# Fitting a minibinder to a basic, helical protein surface

The target, a bacterial cytoplasmic protein, presents a helical surface crowded with arginine and lysine, with glutamines, serines and a few nonpolar patches in between. These charged and polar groups are comfortable in water, so a binder has to compensate for any water it displaces. The starting point was a 74-residue minibinder.

Target sequence: MNKDREKVLNRLKRIEGQIRGLQRLVESGAPCVDVITQMSAVTSAMKKTAGVIIVNNMNKCIHEVSENPEVRQKEFQMALMRFIDLS

Starting binder: PITAADLFGSPEDALETLRETAATVLGLGPFSSPRQRRIDAPVLRSNLRIFTRSEAPELRRAALEYAEAYRRSQ

Every structure and binding outcome here was computed, and none was measured. Each mutant was built on, and compared with, the best design so far, called the working design. Residues belong to the binder unless labelled as the target's.

## The binder's helices and flanking positions

T17D replaced a helix 1 threonine that only grazed target Arg14 and Gln18. Per the model, binding moved upward, and Asp17 entered the working design. The aspartate still only grazed those residues, so the contacts don't explain the gain, though a negative charge near an arginine is plausibly helpful.

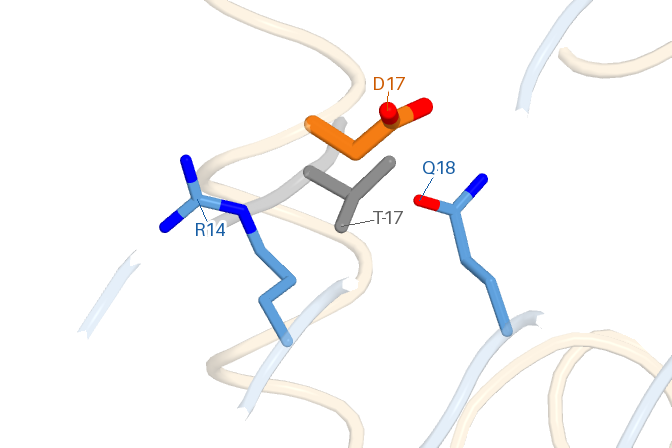
T17D beside target Arg14 and Gln18, with the old side chain gray, the new one orange and target residues blue. Only one of the repeated predictions is pictured each time, with dashes for its possible hydrogen bonds; the discussion ignores those that don't recur across predictions.

Q36Y, D40E and V43W came together in helix 2. Gln36 had hydrogen-bonded to target Ser44 and Lys47, Asp40 had bonded to target Ser44 and formed a salt bridge with target Lys48, and Val43 had rested on target Ser40 and Ala41. The predicted effect was very unfavorable. No reliable binding arrangement emerged, perhaps because larger side chains crowded a closely fitted face.

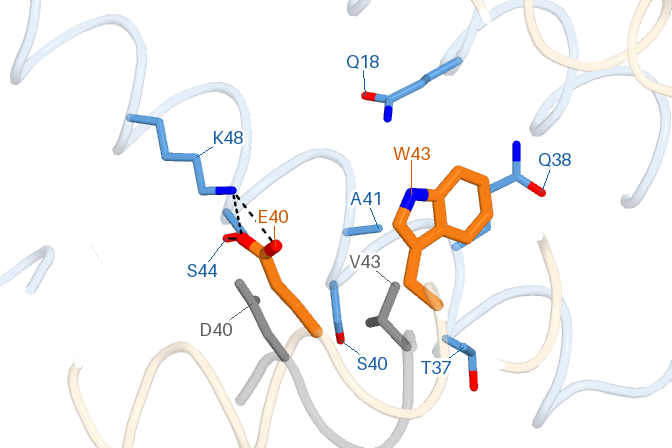
V43W and D40E with target Ser40, Ala41, Ser44 and Lys48.

The next mutant combined A5W, R35N and P42H. Ala5 had a backbone hydrogen bond to target Arg24, Arg35 sat near the like charge of target Lys47, and Pro42 brushed target Thr37. Relative to the working design, the modelled interaction was much weaker. His42 gained a hydrogen bond to target Thr37, but Asn35 made little contact and Trp5 lost the backbone bond, a loss that may have contributed.

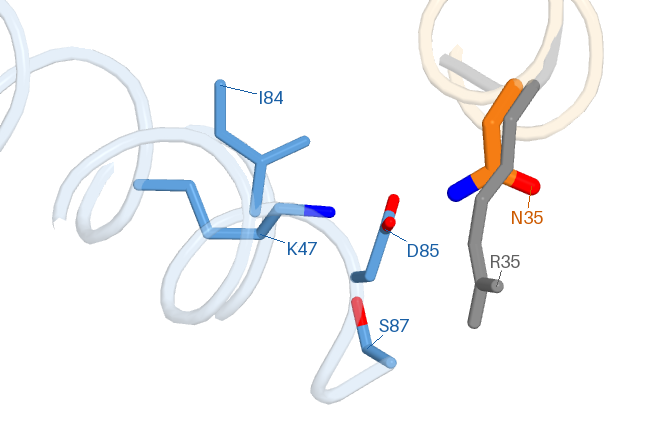
R35N near target Lys47 and Ser87.

G9A, E20W and D40N altered a loop glycine skimming target Gly17 and two acids. Glu20 had paired with target Arg11 and leaned on target Lys48, while Asp40 held target Ser44 and Lys48. This mutant was expected to fall far short of the working design. The model could not place it with confidence, and removing both acids' salt bridges is a likely cause.

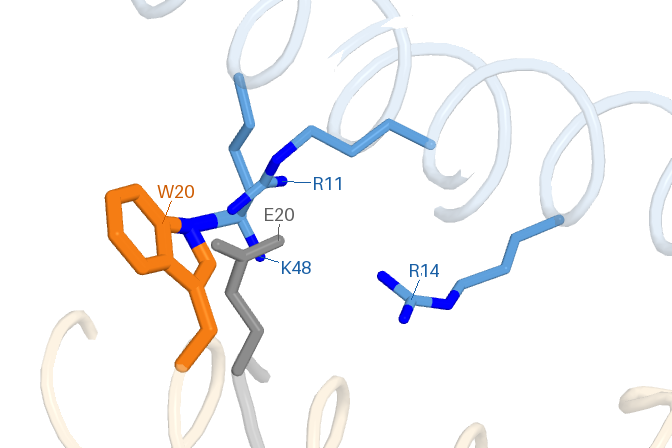
E20W among target Arg11, Arg14 and Lys48.

L48I changed a helix 2 leucine that had no consistent contact with the target. With it, the binder was predicted to bind far less avidly. No dependable complex was found. Interface contacts don't explain this, but isoleucine branches close to the backbone and may have disturbed the binder's own packing.

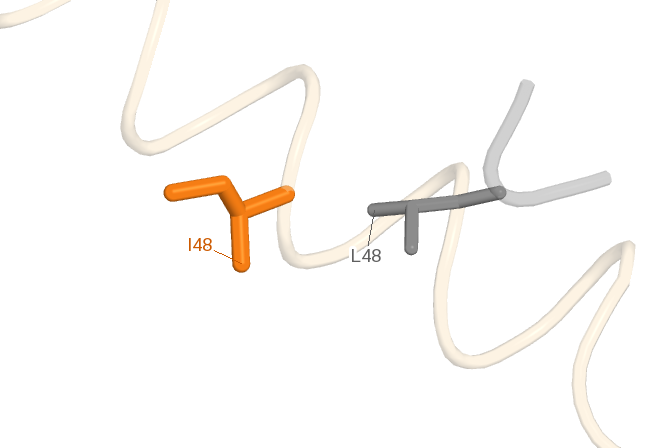
L48I laid onto the earlier design's pose, with no target residue close enough to draw.

## The loops and helix 1

A5S revisited the alanine whose backbone bonded to target Arg24. The model returned essentially unaltered binding, and the working design stayed as it was. Ser5 kept the bond, suggesting that either small side chain allows it.

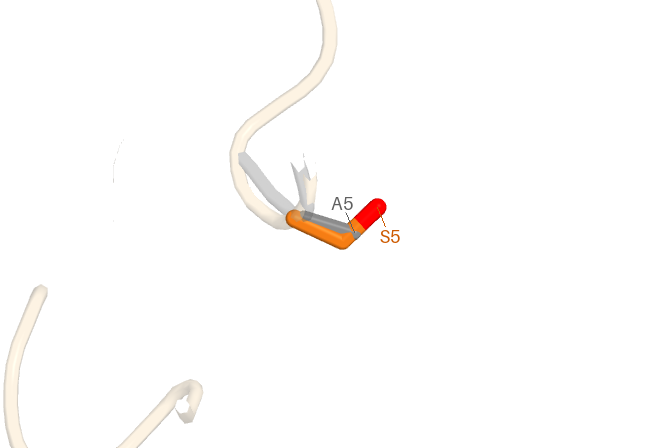
A5S, with no target residue near enough to be shown.

F8W, E20D and R35Y replaced the phenylalanine lying against target Gln18, the glutamate paired with target Arg11, and the arginine near target Lys47. Predicted binding moved sharply downward, and the binder's placement became uncertain. Aspartate retains the charge but may be too short at position 20, although either new aromatic could also be responsible.

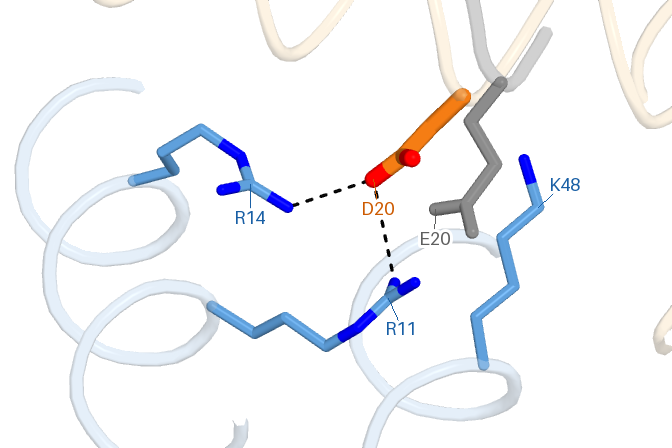
E20D with target Arg11, Arg14 and Lys48.

D6Y, T24W and F31Y followed. Asp6 had a backbone bond to target Arg24, Thr24 hydrogen-bonded to target Lys48, and Phe31 lay against that lysine. The computed effect was strongly unfavorable. Tyr6 added contacts with target Arg24 and Leu25, but Trp24 only packed against the lysine, Tyr31 left it, and Ile2 lost touch with target Asp34. The added contacts apparently could not offset these losses.

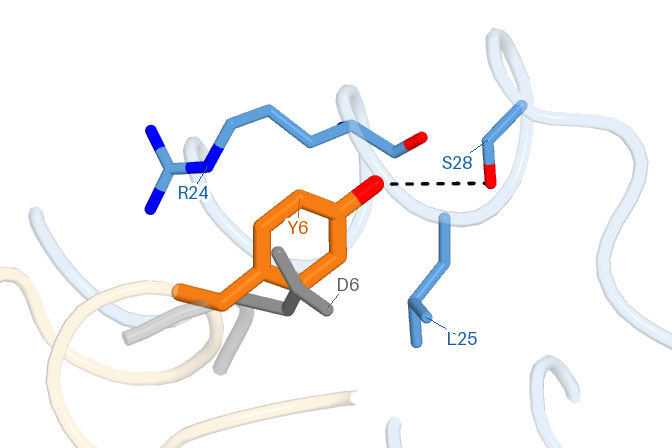
D6Y beside target Arg24, Leu25 and Ser28.

A5S returned alongside G9D and R38E. Ala5 bonded through its backbone to target Arg24, Gly9 skimmed target Gly17, and Arg38 had no lasting contact. The predicted interaction became stronger, and all three replacements were carried forward. Ser5 kept its bond, Asp9 formed a salt bridge with target Arg20, and Glu38 stayed clear of the target. Since A5S alone had been neutral, the gain probably came from the new bridge, the binder's more negative charge, or both.

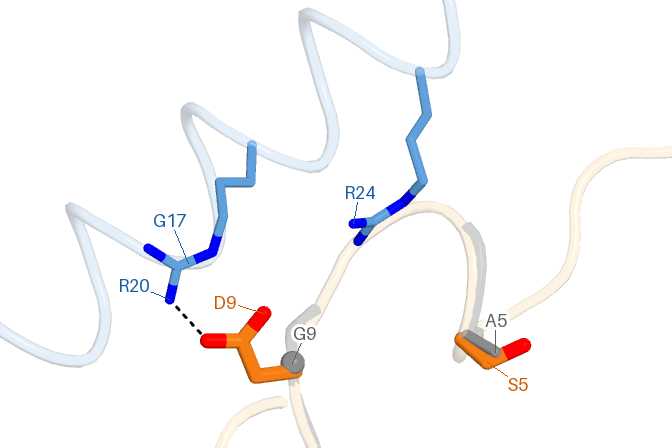
G9D and A5S with target Gly17, Arg20 and Arg24.

R19L removed a helix 1 arginine with no regular target contact. The mutant was expected to fall well below the working design, and it had no convincing bound arrangement. The contacts offer no explanation, though Arg19 may support the binder's fold. Removing positive charge was evidently not enough in itself.

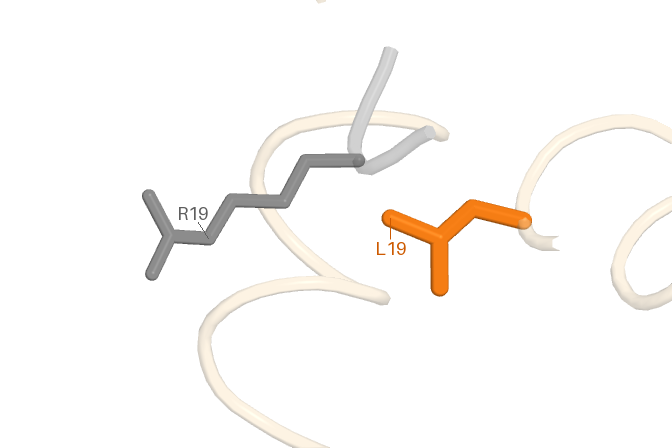
R19L superimposed on the earlier design's pose, with no target residue within drawing range.

## Around target Lys48 and Gln38

F31K, Q36E and V43N changed the ring on target Lys48, the amide bonded to target Ser44 and Lys47, and the valine on target Ser40 and Ala41. The model suggested much less avid binding and gave no trustworthy complex. Putting a lysine beside a lysine and making a nonpolar contact polar are both plausible costs.

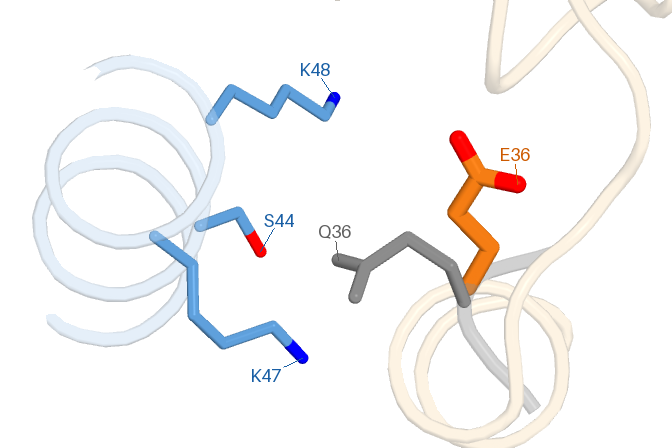
Q36E laid onto the earlier design's pose, near target Ser44, Lys47 and Lys48.

F31Y, this time alone, added a hydroxyl to the ring resting on target Lys48. The model reported impaired binding. Tyr31 kept the packing and hydrogen-bonded to the lysine's backbone, while Glu20 gained a salt bridge with target Arg14. These contacts don't account for the decline, though shielding the hydroxyl from water may have cost more than its bond repaid.

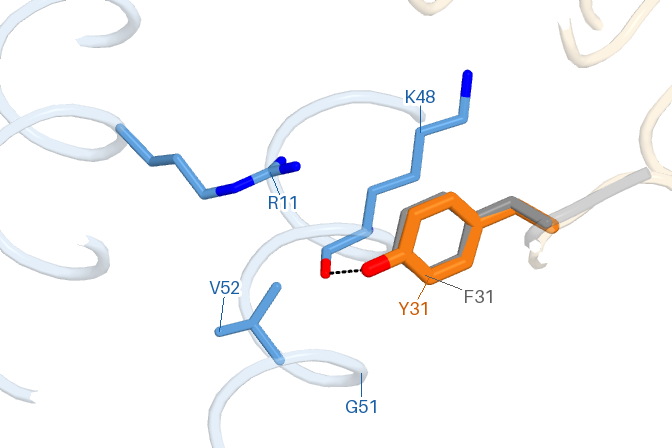
F31Y with target Arg11, Lys48, Gly51 and Val52.

L7W enlarged the loop leucine nestled against target Leu25 and Gln38. Modelled binding dropped steeply. Trp7 touched the same residues, so the contacts leave the reason open. Its wide double ring may have fitted the space poorly.

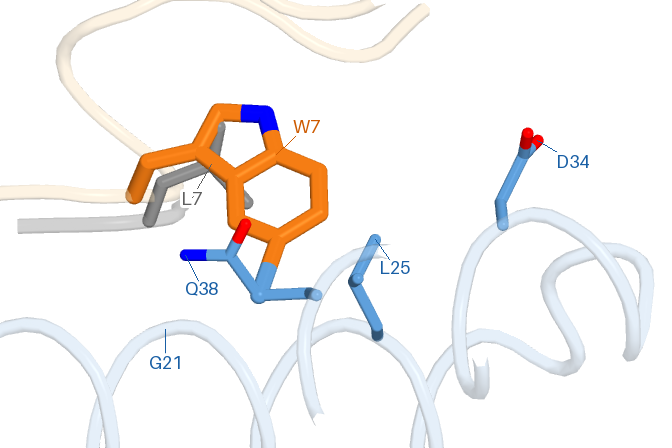
L7W with target Gly21, Leu25, Asp34 and Gln38.

P1S, D17A and T24D replaced a proline with no steady contact, the aspartate grazing target Arg14 and Gln18, and the threonine bonded to target Lys48. The predicted effect was unfavorable. Ser1 remained uninvolved and Ala17 only brushed target Arg14, while Asp24 formed a salt bridge with target Lys48 and Gln36 also settled against that lysine. Given the earlier gain from T17D, losing Asp17 may have outweighed the new bridge.

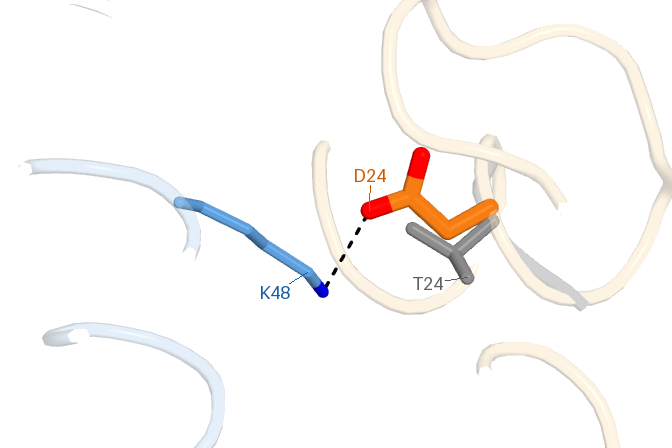
T24D beside target Lys48.

E16Q, D40N and V43A neutralized the acids contacting target Arg14 and target Ser44 and Lys48, and trimmed the valine on target Ser40 and Ala41. The computed interaction was far weaker than the working design's, with no well-defined docking. Lost charge attraction and lost packing could each have contributed.

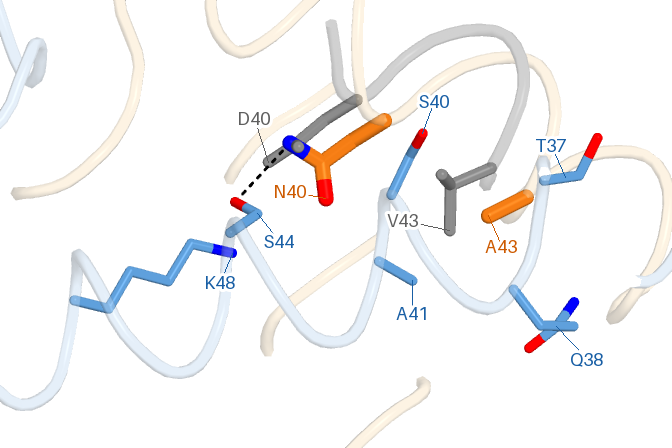
V43A and D40N with target Ser40, Ala41, Ser44 and Lys48.

## Facing target Gln18 and Gln38

F8Y, E20N and S46N came together. Phe8 now lay against target Arg14 and Gln18, Glu20 contacted target Arg11 and Lys48, and Ser46 brushed target Thr37 and Gln38. This mutant was expected to trail the working design badly. Tyr8 still touched target Gln18, Asn46 packed against target Thr37, and Asp9 gained a bridge to target Arg24. However, Asn20 lost the salt bridge and Asn47 lost its bond to target Gln38, which may explain the drop.

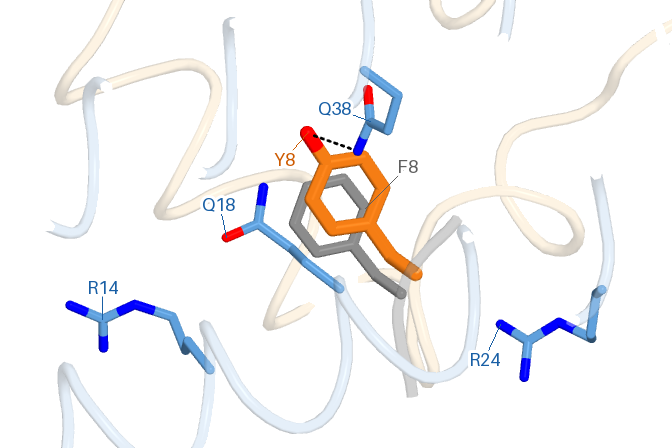
F8Y among target Arg14, Gln18, Arg24 and Gln38.

F8Q, N47W and R49A replaced the ring on target Arg14 and Gln18, the asparagine bonded to target Gln38, and an arginine with no stable contact. The binder was predicted to bind more avidly, and all three joined the working design. Gln8 hydrogen-bonded to the backbone of target Arg14 and Gln18, packed against target Gly17, and made a backbone bond to target Arg24, while Asp6 lost its own. Trp47 kept the bond to target Gln38 and added packing on target Ala41, and Ala49 stayed uninvolved. Asp9 also bridged to target Arg24, and Asp17 now paired with target Arg14 and bonded to target Gln18. The richer polar network probably helped, but no single replacement can be credited.

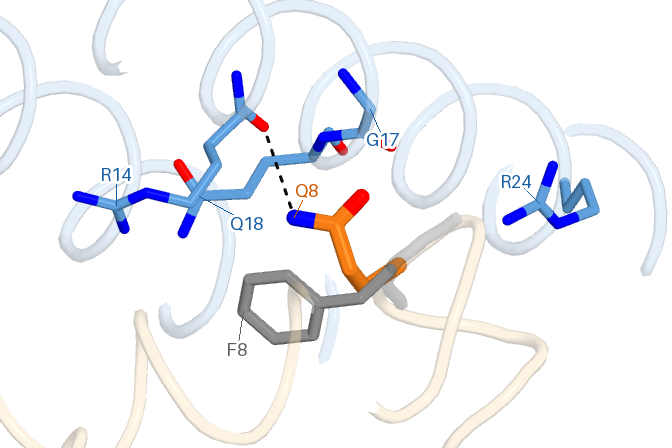
F8Q with target Arg14, Gly17, Gln18 and Arg24.

L7Y changed the leucine against target Leu25 and Gln38. The model showed roughly unchanged binding, so Leu7 stayed. Tyr7 preserved the packing and added a backbone hydrogen bond with target Gln38. A single ring may fit where tryptophan did not, although the two were tested in different working designs.

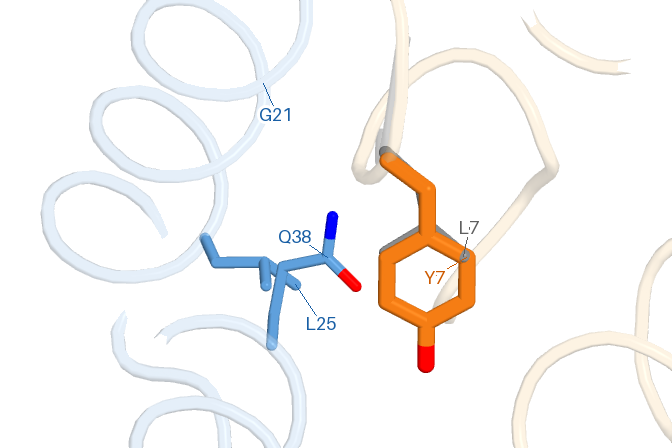
L7Y with target Gly21, Leu25 and Gln38.

## The whole interface

The best design carried A5S, F8Q, G9D, T17D, R38E, N47W and R49A. It was predicted to bind far better than the starting design, with a confidently modelled interface.

Final binder: PITASDLQDSPEDALEDLRETAATVLGLGPFSSPRQREIDAPVLRSWLAIFTRSEAPELRRAALEYAEAYRRSQ

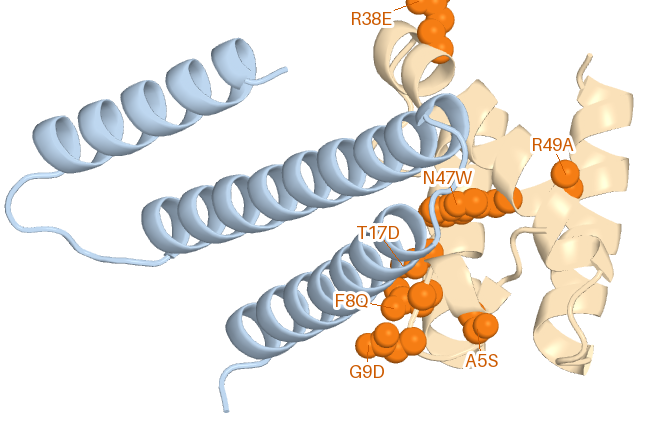
The final complex, with the target pale blue, the binder pale orange and side chains that differ from the start as orange spheres.

The predictions favor acids placed within reach of the target's basic residues: Asp9 at target Arg20 and Arg24, Asp17 at target Arg14, Glu20 at target Arg11, and Asp40 at target Lys48. Asp13 and Glu16 also flank target Arg14. Hydrogen-bonding side chains suit positions 8, 24 and 36, where Gln8 reaches the target's backbone, Thr24 meets target Lys48, and Gln36 meets target Ser44 and Lys47.

Nonpolar contacts complete the fit, with Ile2 and Leu7 on target Leu25, Phe31 on target Lys48, Val43 on target Ser40 and Ala41, and Trp47 on target Ala41 while bonding to target Gln38. Position 5 accepted alanine or serine, and position 7 tolerated tyrosine.

The predictions argue against tryptophan at 7, tyrosine at 31, and the replacements L48I and R19L, even though those two lie away from the contacts. Every mutant that altered Glu20, Asp40 or Val43 also fared far worse in the model, but always with other changes present, so keeping those residues is a precaution rather than an established requirement.